User: The target is the flagellar FliJ protein from Acetobacter orientalis.

Target sequence: MNARLRALQALIRLRKMDLDEARSRLSYAMAQETAAQQEVQRLRTEMQQEREQLDVSPASTEAFRNWLPLAENILEKACQELHDAHLVSEQAGAFVVHAKAALQAAEKLLEKQQEQEKIEADRRTQAEMDDLSARCRSAFLELGP

Starting minibinder sequence: SLKKYIRKFKKMLRKNAKRSPKVKRRFAEVMKKPVPPSEFLVDLMIVYEGLFTDMAARGDKSKESQAEIKAMKKLLKKAMEAIIL

The two are predicted to dock like this:
Amino acid sequence: MNARLRALQALIRLRKMDLDEARSRLSYAMAQETAAQQEVQRLRTEMQQEREQLDVSPASTEAFRNWLPLAENILEKACQELHDAHLVSEQAGAFVVHAKAALQAAEKLLEKQQEQEKIEADRRTQAEMDDLSARCRSAFLELGP
Amino acid sequence: SLKKYIRKFKKMLRKNAKRSPKVKRRFAEVMKKPVPPSEFLVDLMIVYEGLFTDMAARGDKSKESQAEIKAMKKLLKKAMEAIIL
Repeated sequence: MNARLRALQALIRLRKMDLDEARSRLSYAMAQETAAQQEVQRLRTEMQQEREQLDVSPASTEAFRNWLPLAENILEKACQELHDAHLVSEQAGAFVVHAKAALQAAEKLLEKQQEQEKIEADRRTQAEMDDLSARCRSAFLELGP
Repeated sequence: SLKKYIRKFKKMLRKNAKRSPKVKRRFAEVMKKPVPPSEFLVDLMIVYEGLFTDMAARGDKSKESQAEIKAMKKLLKKAMEAIIL
């Protein structure tokens, strides 16, 4: 294996490492996005449940009225966190696409180099066969009339 | 330029390998082998991969360690590109 082919194979390994890192980053971002989505859902369910339990007493109605603006603030912040987590996930996805394209470019260069080496090797073999055939033909003609 | 990238990479790899007895042993083994320069560089890359895996397994996420690992990978890519071009 020549130095150029060996270097191309090494570059492919390094770019596979980049792709694996990008995939891990995306997996983590998607998990954070899912957690943020679940928190938004939990808060909405909590608010619905508290609303359905009104009218137990005047004290519980007053407590709900005081709690509701705070709960709405918390939900608003959770929705913002979900939006931010979604943007991070989208960016991580773009890094995966980029790393995969870089890997594919190196793989195409390797394929081209391997094909060029095969063509050159075949050309040398054919030239050797042609030379051998010419020598055999000359030797045969000297034996025969 | 190729010699410069290899020298820098080897120096950084030796420094960081001290943190891991397993990686340090593998580095010493590669340094002893009489192989062509292109094979030597690939052998060093394999030691680097071992260091990367070992740091991940230990959960080493310090800013300094992450920056050094990234810089070493960049040097390897530059060295490989220098051979290809």

All structures and outcomes here come from computational prediction, and none has been measured.

True or false: the binder's Ile46Trp/Ile84Tyr variant would outperform the starting design.

Reply: False, it is predicted to underperform badly. In the starting binder, Ile84 on helix 4 rests against the target's Ala7, Leu8 and Leu11 and makes a backbone hydrogen bond to Arg4, while Ile46 on helix 3 only grazes target Arg13. The candidate has no reliable bound pose. The rings may be too bulky, but neither swap can be blamed alone. The starting design remains the current lead.

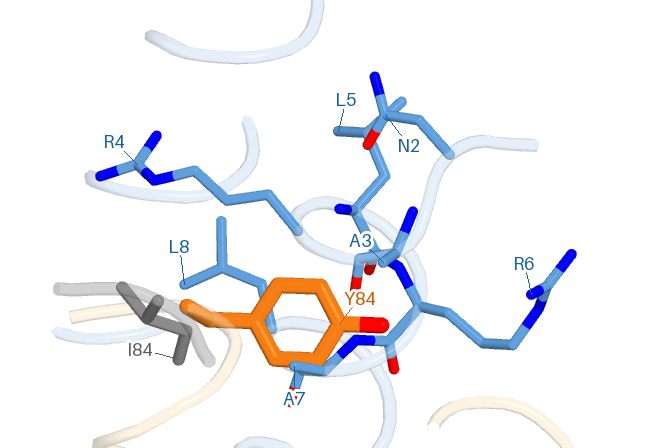
Ile84Tyr is overlaid on the earlier pose near target Arg4, Ala7 and Leu8, with the old side chain gray, the new one orange and target residues blue. Each close-up shows one of several predicted models, with close polar atoms joined by dashes; the text follows the consensus of the predictions, so the two can differ.

User: How does Glu39Arg/Leu85Ala change affinity for the target?

Reply: It is predicted to raise it, and this candidate becomes the current lead. Glu39 on binder helix 3 lies against target Arg6, so the swap brings two positive charges close together. Binder position 85, in a loop, makes no lasting contact before or after. These contacts do not explain the gain.

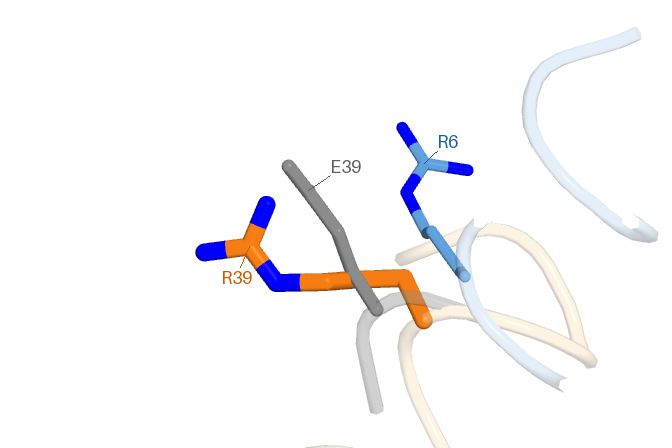
Glu39Arg is shown beside target Arg6.

User: Would Phe52His/Glu81Asp hurt the binder's grip?

Reply: Yes, predicted binding weakens sharply. In the current lead, Phe52 on helix 3 leans on target Met17 and Glu21, while Glu81 on helix 4 touches target Leu11 and forms a salt bridge with Arg15. The candidate cannot be placed with confidence. Histidine is more polar than phenylalanine and aspartate has less reach than glutamate, and either could matter.

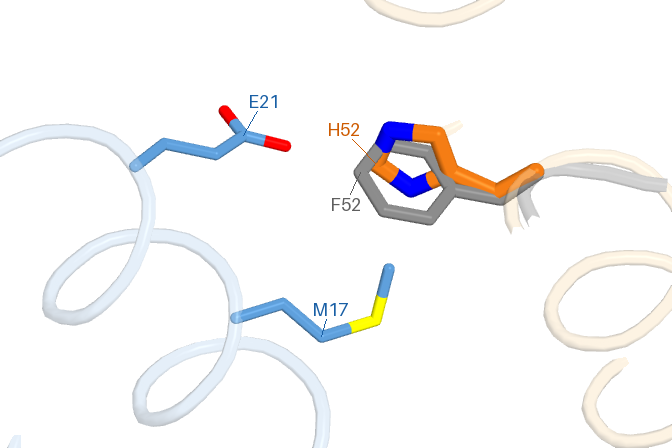
Phe52His is overlaid on the earlier pose beside target Met17 and Glu21.

User: My colleague thinks Phe52Lys/Glu81Tyr binds more poorly than the current lead. Is that true?

Reply: Yes, far more poorly in the prediction, which yields no dependable complex. Lysine puts a charge where the binder's ring covered target Met17, and tyrosine removes the charge that paired with target Arg15. Both are plausible costs.

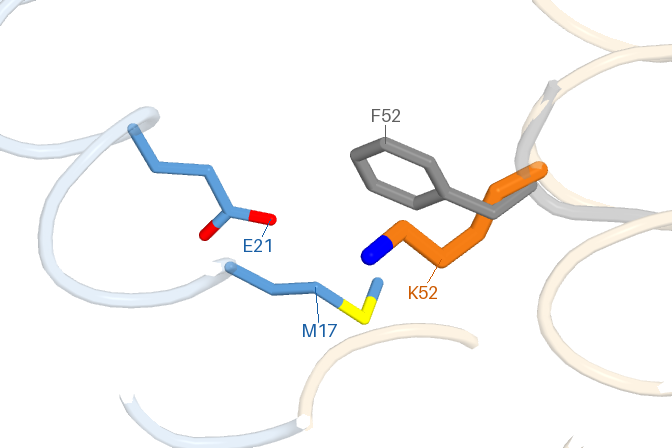
Phe52Lys is superimposed on the earlier pose with target Met17 and Glu21.

User: True or false: Tyr48Leu would outperform the current lead.

Reply: False, it is expected to fall far short. Tyr48 on binder helix 3 lies against target Met17, and with leucine there the binding pose becomes uncertain. Aromatic rings pair well with methionine, so the smaller leucine may cover it less effectively.

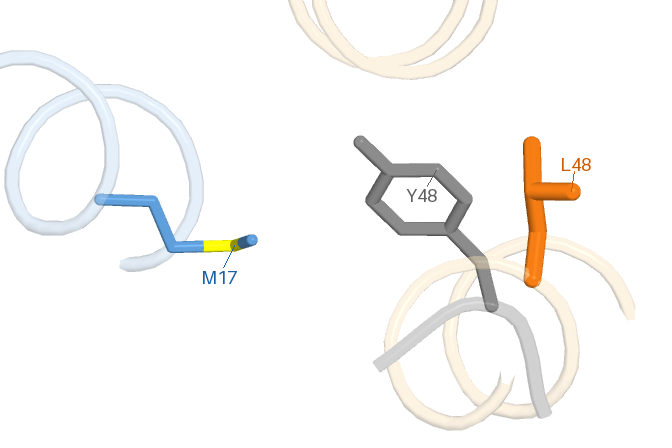
Tyr48Leu is laid over the earlier pose next to target Met17.

User: What does Lys73Leu do to affinity?

Reply: It lowers predicted affinity steeply. Lys73 on binder helix 4 forms salt bridges with the target's Asp18 and Glu21. Leucine cannot pair with either acid, which probably explains why no convincing pose emerges.

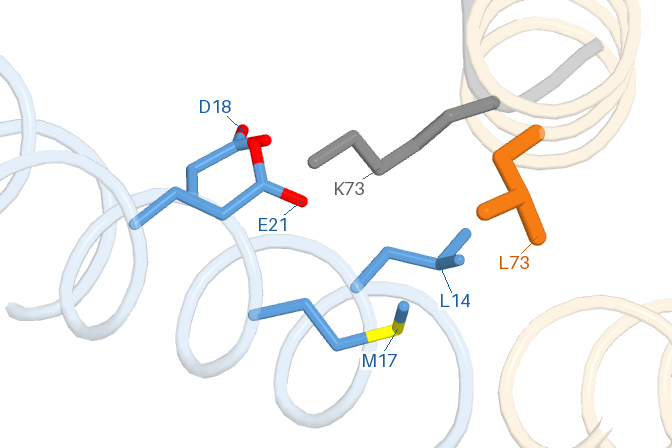
Lys73Leu is overlaid on the earlier pose among target Leu14, Met17, Asp18 and Glu21.

User: Would Lys10Ile loosen the binder's hold?

Reply: Yes, modelled binding is much weaker. Lys10 on binder helix 1 has no consistent contact with the target, yet the candidate lacks a trustworthy pose. The contacts offer no explanation, though an effect on the binder's own fold is possible.

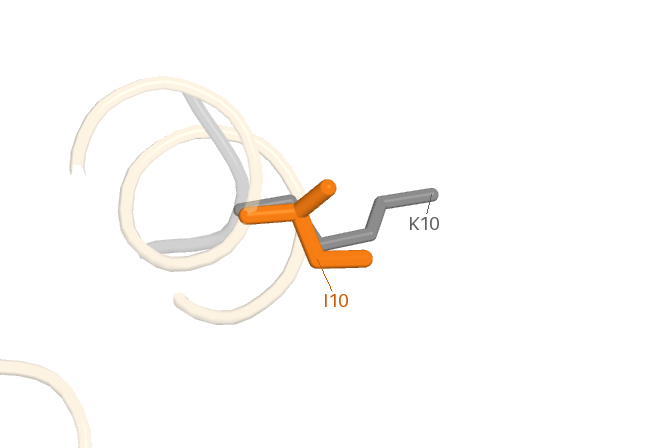
Lys10Ile is shown with no target residue near enough to draw.

User: Is my colleague correct to expect poorer binding from Met80Ala?

Reply: No, it is predicted to bind more strongly, and it joins Glu39Arg/Leu85Ala in the current lead. Met80 on binder helix 4 touches target Ala7, Ala10 and Leu11, whereas alanine keeps only Leu11. Contacts shift on helix 3 as well: binder Val42 settles against target Ala3 and Arg6, and binder Asp43 gains a salt bridge to that arginine. Binder Ser38 gives up its hold on those two residues, and binder Met45 leaves target Ala10. A small side chain may let the helices seat more favorably against the target.

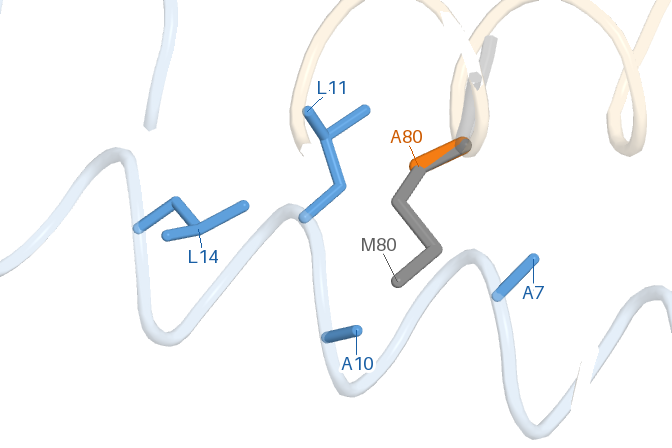
Met80Ala is shown facing target Ala7, Ala10, Leu11 and Leu14.

User: True or false: Ser38Trp/Phe52Tyr would bind better than the current lead.

Reply: False, its computed binding is far worse. Binder Ser38 on helix 3 now just brushes target Ala3, and binder Phe52 rests on target Met17. With both swapped, no pose is well supported. Tryptophan's bulk or tyrosine's added hydroxyl could be responsible.

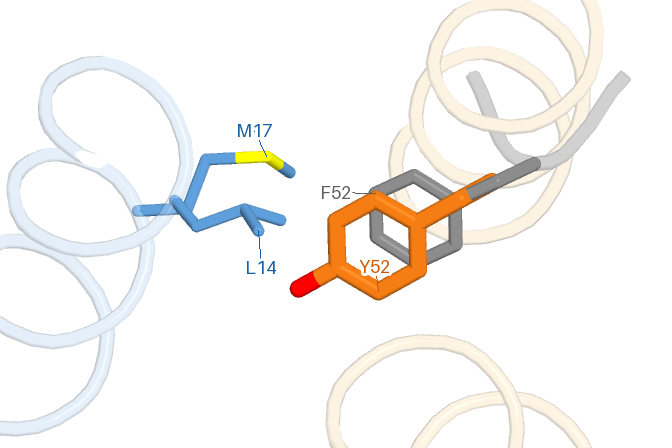
Phe52Tyr is shown with target Leu14 and Met17.

User: How does Ile46Asp/Ile84Tyr affect affinity?

Reply: It is predicted to lower it. Binder Ile46 only skims target Arg6, Ala10 and Arg13, and aspartate there gains a salt bridge to Arg6. Binder Tyr84 keeps the backbone hydrogen bond to target Arg4 and the contact with Leu8, but trades Ala7 and Leu11 for Leu109. Binder Ala80 shifts from target Leu11 to Ala7, binder Met45 loses that alanine, and binder Ile83 gains target Ala3. The lost packing around Leu11 may outweigh the new charge pair.

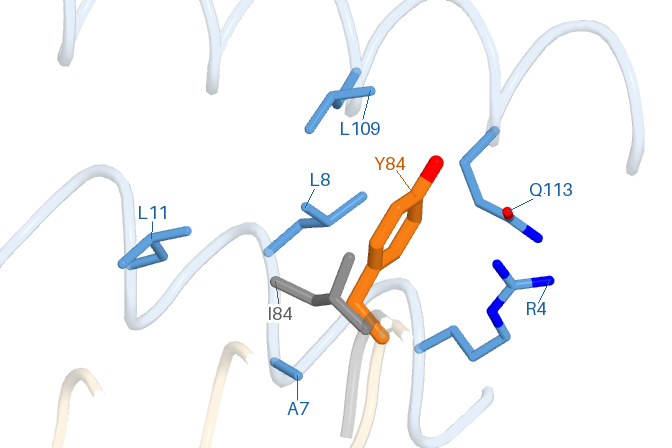
Ile84Tyr is shown among target Arg4, Ala7, Leu8, Leu11 and Leu109.

User: Would Phe52Asn/Leu76Trp hurt the grip?

Reply: Yes, it is expected to weaken binding greatly. The current lead sets Phe52 against target Met17 and Leu76, on helix 4, against target Leu14. The candidate finds no credible placement. Asparagine offers little nonpolar surface and tryptophan may crowd Leu14, so either could spoil this hydrophobic patch.

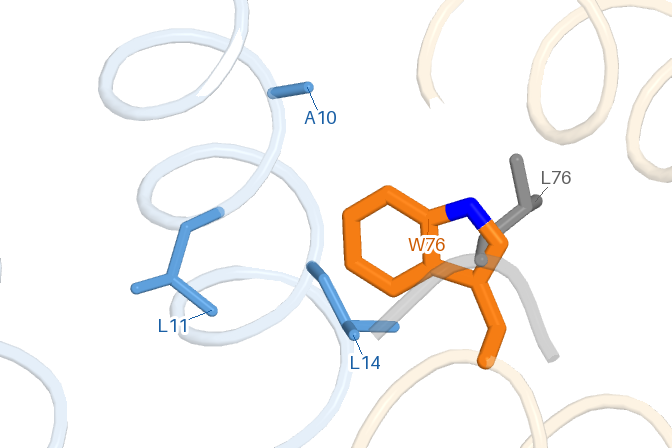
Leu76Trp is shown near target Ala10, Leu11 and Leu14.

User: My colleague suspects Phe52Tyr/Ala80Val binds more poorly than the current lead. What is your opinion?

Reply: The prediction agrees, by a wide margin. Binder Tyr52 still meets target Met17, and binder Val80 reaches target Ala7 and Ala10 as well as Leu11. Binder Ser38 and Arg39 pick up target Ala3 and Arg6 respectively, and binder Met45 moves from target Ala7 to Ala10. However, binder Val42 loses target Ala3, and binder Asp43 loses its bridge to target Arg6. This partly reverses the shift seen with Met80Ala, suggesting that bulk at position 80 changes the seating, though the tyrosine may contribute too.

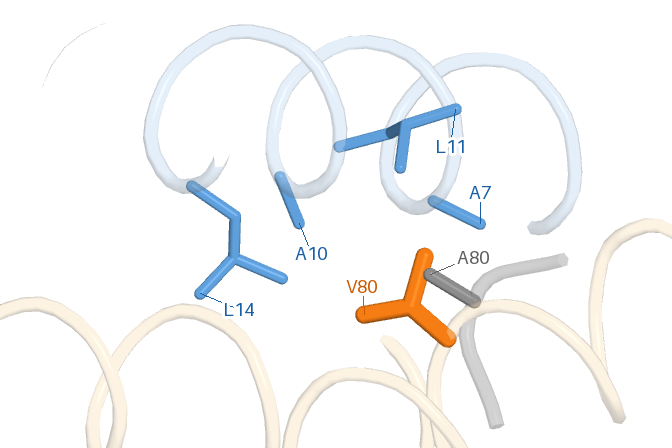
Ala80Val is shown opposite target Ala7, Ala10, Leu11 and Leu14.

User: True or false: Ile46Asp/Ala56Ile would outperform the current lead.

Reply: True, it is predicted to bind better, and both swaps enter the current lead. Binder Asp46 turns a glancing contact into a salt bridge with target Arg6. Binder position 56, also on helix 3, goes from no stable contact to a light touch on target Met17. Target Ala7 now meets binder Ala80 in place of Met45. The salt bridge is a plausible source of the gain, although neither swap is tested alone. The result also points toward tyrosine as the liability in Ile46Asp/Ile84Tyr.

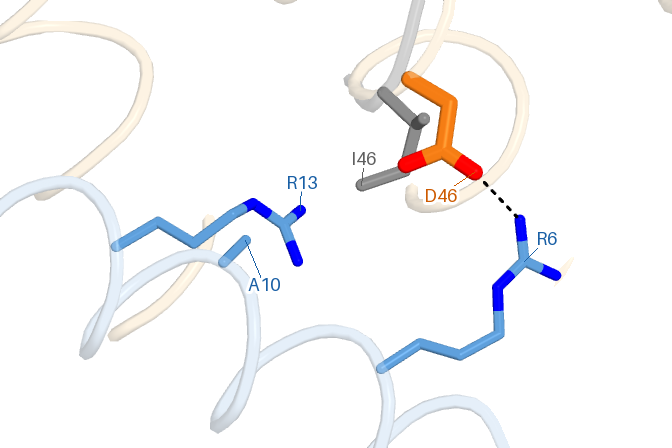
Ile46Asp is shown with target Arg6, Ala10 and Arg13.

User: How does Ile84Arg change affinity?

Reply: Computed affinity drops sharply. Binder Ile84 sits against the target's nonpolar Ala7, Leu8 and Leu11, and with arginine the complex is no longer reliably modelled. A long, charged side chain probably suits that patch poorly, especially next to target Arg4.

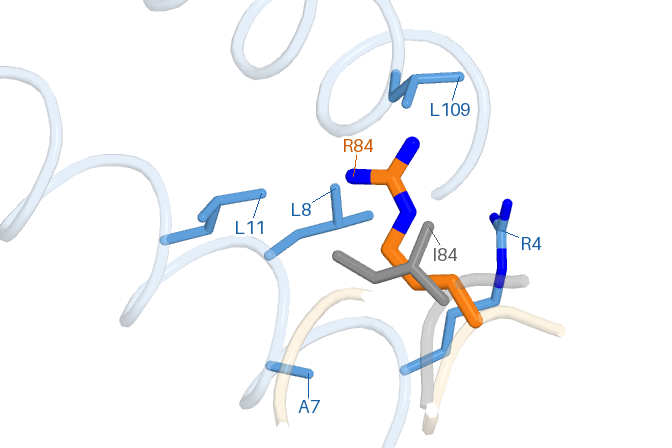
Ile84Arg is overlaid on the earlier pose near target Arg4, Ala7, Leu8 and Leu11.

User: Would Lys73Thr weaken the binder's hold?

Reply: Yes, the predicted loss is large. Binder Lys73 lies along target Leu14 and bridges to Asp18 and Glu21, while threonine scarcely reaches Leu14 or Asp18 and makes neither bridge. Binder Phe52 also loses target Leu14, and binder Ile84 loses target Leu11. Together with Lys73Leu, this suggests the position needs both length and positive charge.

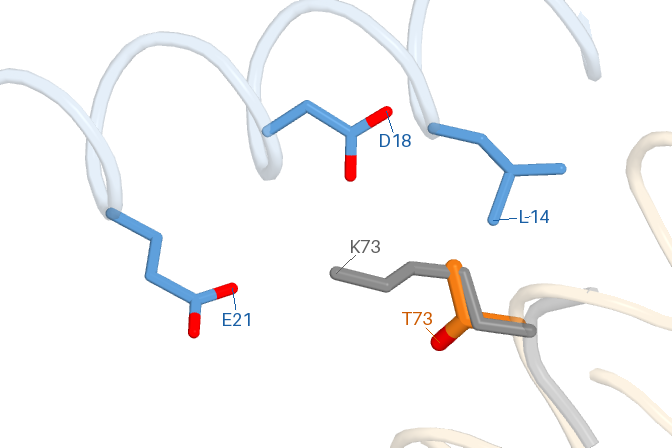
Lys73Thr is shown beside target Leu14, Asp18 and Glu21.

User: Is it true, as my colleague thinks, that Val42Asp binds more poorly than the current lead?

Reply: Yes, predicted binding is weaker. Val42 on binder helix 3 touches target Ala3 and Arg6. Aspartate stays against Arg6 and adds a salt bridge, but loses Ala3. The binder's Asp43 and Asp46 already pair with that arginine, so another acid may crowd negative charges together while sacrificing nonpolar contact.

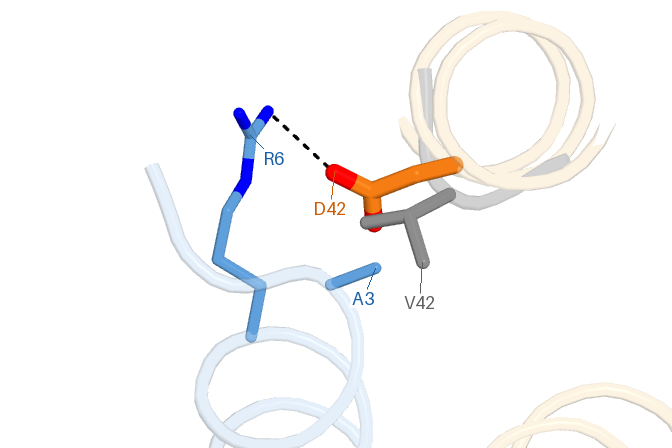
Val42Asp is shown next to target Ala3 and Arg6.

User: True or false: Val42Tyr/Glu81Trp would beat the current lead.

Reply: False, it is modelled as binding far worse. Binder Tyr42 keeps target Arg6 but not Ala3. Binder Trp81 retains target Leu11 and reaches Leu109, at the cost of the bridge to Arg15. The binder's Asp43 and Asp46 also lose their bridges to target Arg6, and its Phe52 slips off target Leu14. The lost charge pairs probably matter, but each swap's share is unclear.

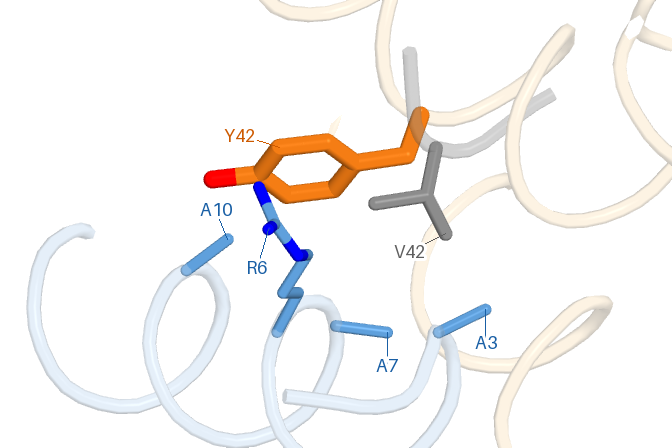
Val42Tyr is shown among target Ala3, Arg6, Ala7 and Ala10.

User: Which candidate is best overall, and what does this target want from a binder?

Reply: The best carries Glu39Arg/Ile46Asp/Ala56Ile/Met80Ala/Leu85Ala. It is predicted to bind far better than the starting design, with a confidently modelled interface.

Final sequence: SLKKYIRKFKKMLRKNAKRSPKVKRRFAEVMKKPVPPSRFLVDLMDVYEGLFTDMIARGDKSKESQAEIKAMKKLLKKAAEAIIA

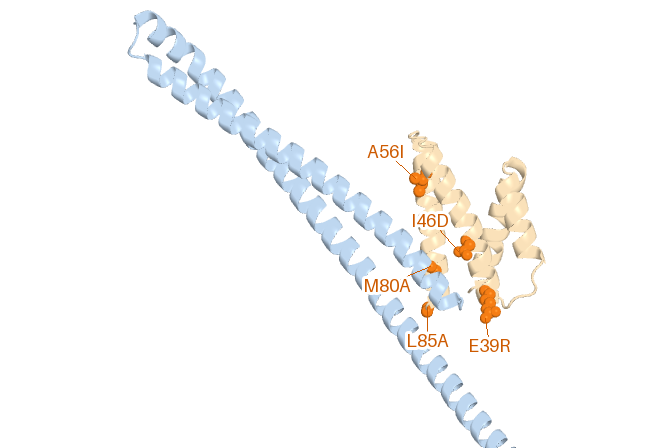
The whole final complex is shown with the target pale blue, the binder pale orange and the side chains that differ from the start as orange spheres.

The predictions favor a binder whose helices 3 and 4 cover the target's nonpolar stripe from Ala3 to Met17 with closely fitting side chains. Binder Val42 and Ile83 meet target Ala3, binder Ile84 covers target Ala7, Leu8 and Leu11, and binder Leu76 and Phe52 share target Leu14, with the ring extending to Met17. A small alanine is favored at binder position 80, and tyrosine over leucine at 48.

Along that stripe, they favor complementary charges. The binder's Asp43 and Asp46 pair with target Arg6, its Glu49 with target Arg13, and its Glu81 with target Arg15. Its Lys73 and Lys77 pair with target Asp18, and Lys73 also reaches target Glu21.

On the binder, they argue against removing the charge at 73, putting a charge at 42 or 84, or assuming that a residue away from the interface, such as Lys10, is free to change. Every candidate that replaces Phe52 or introduces a large aromatic residue also fares worse, although those swaps always come in pairs, so their individual costs are less certain.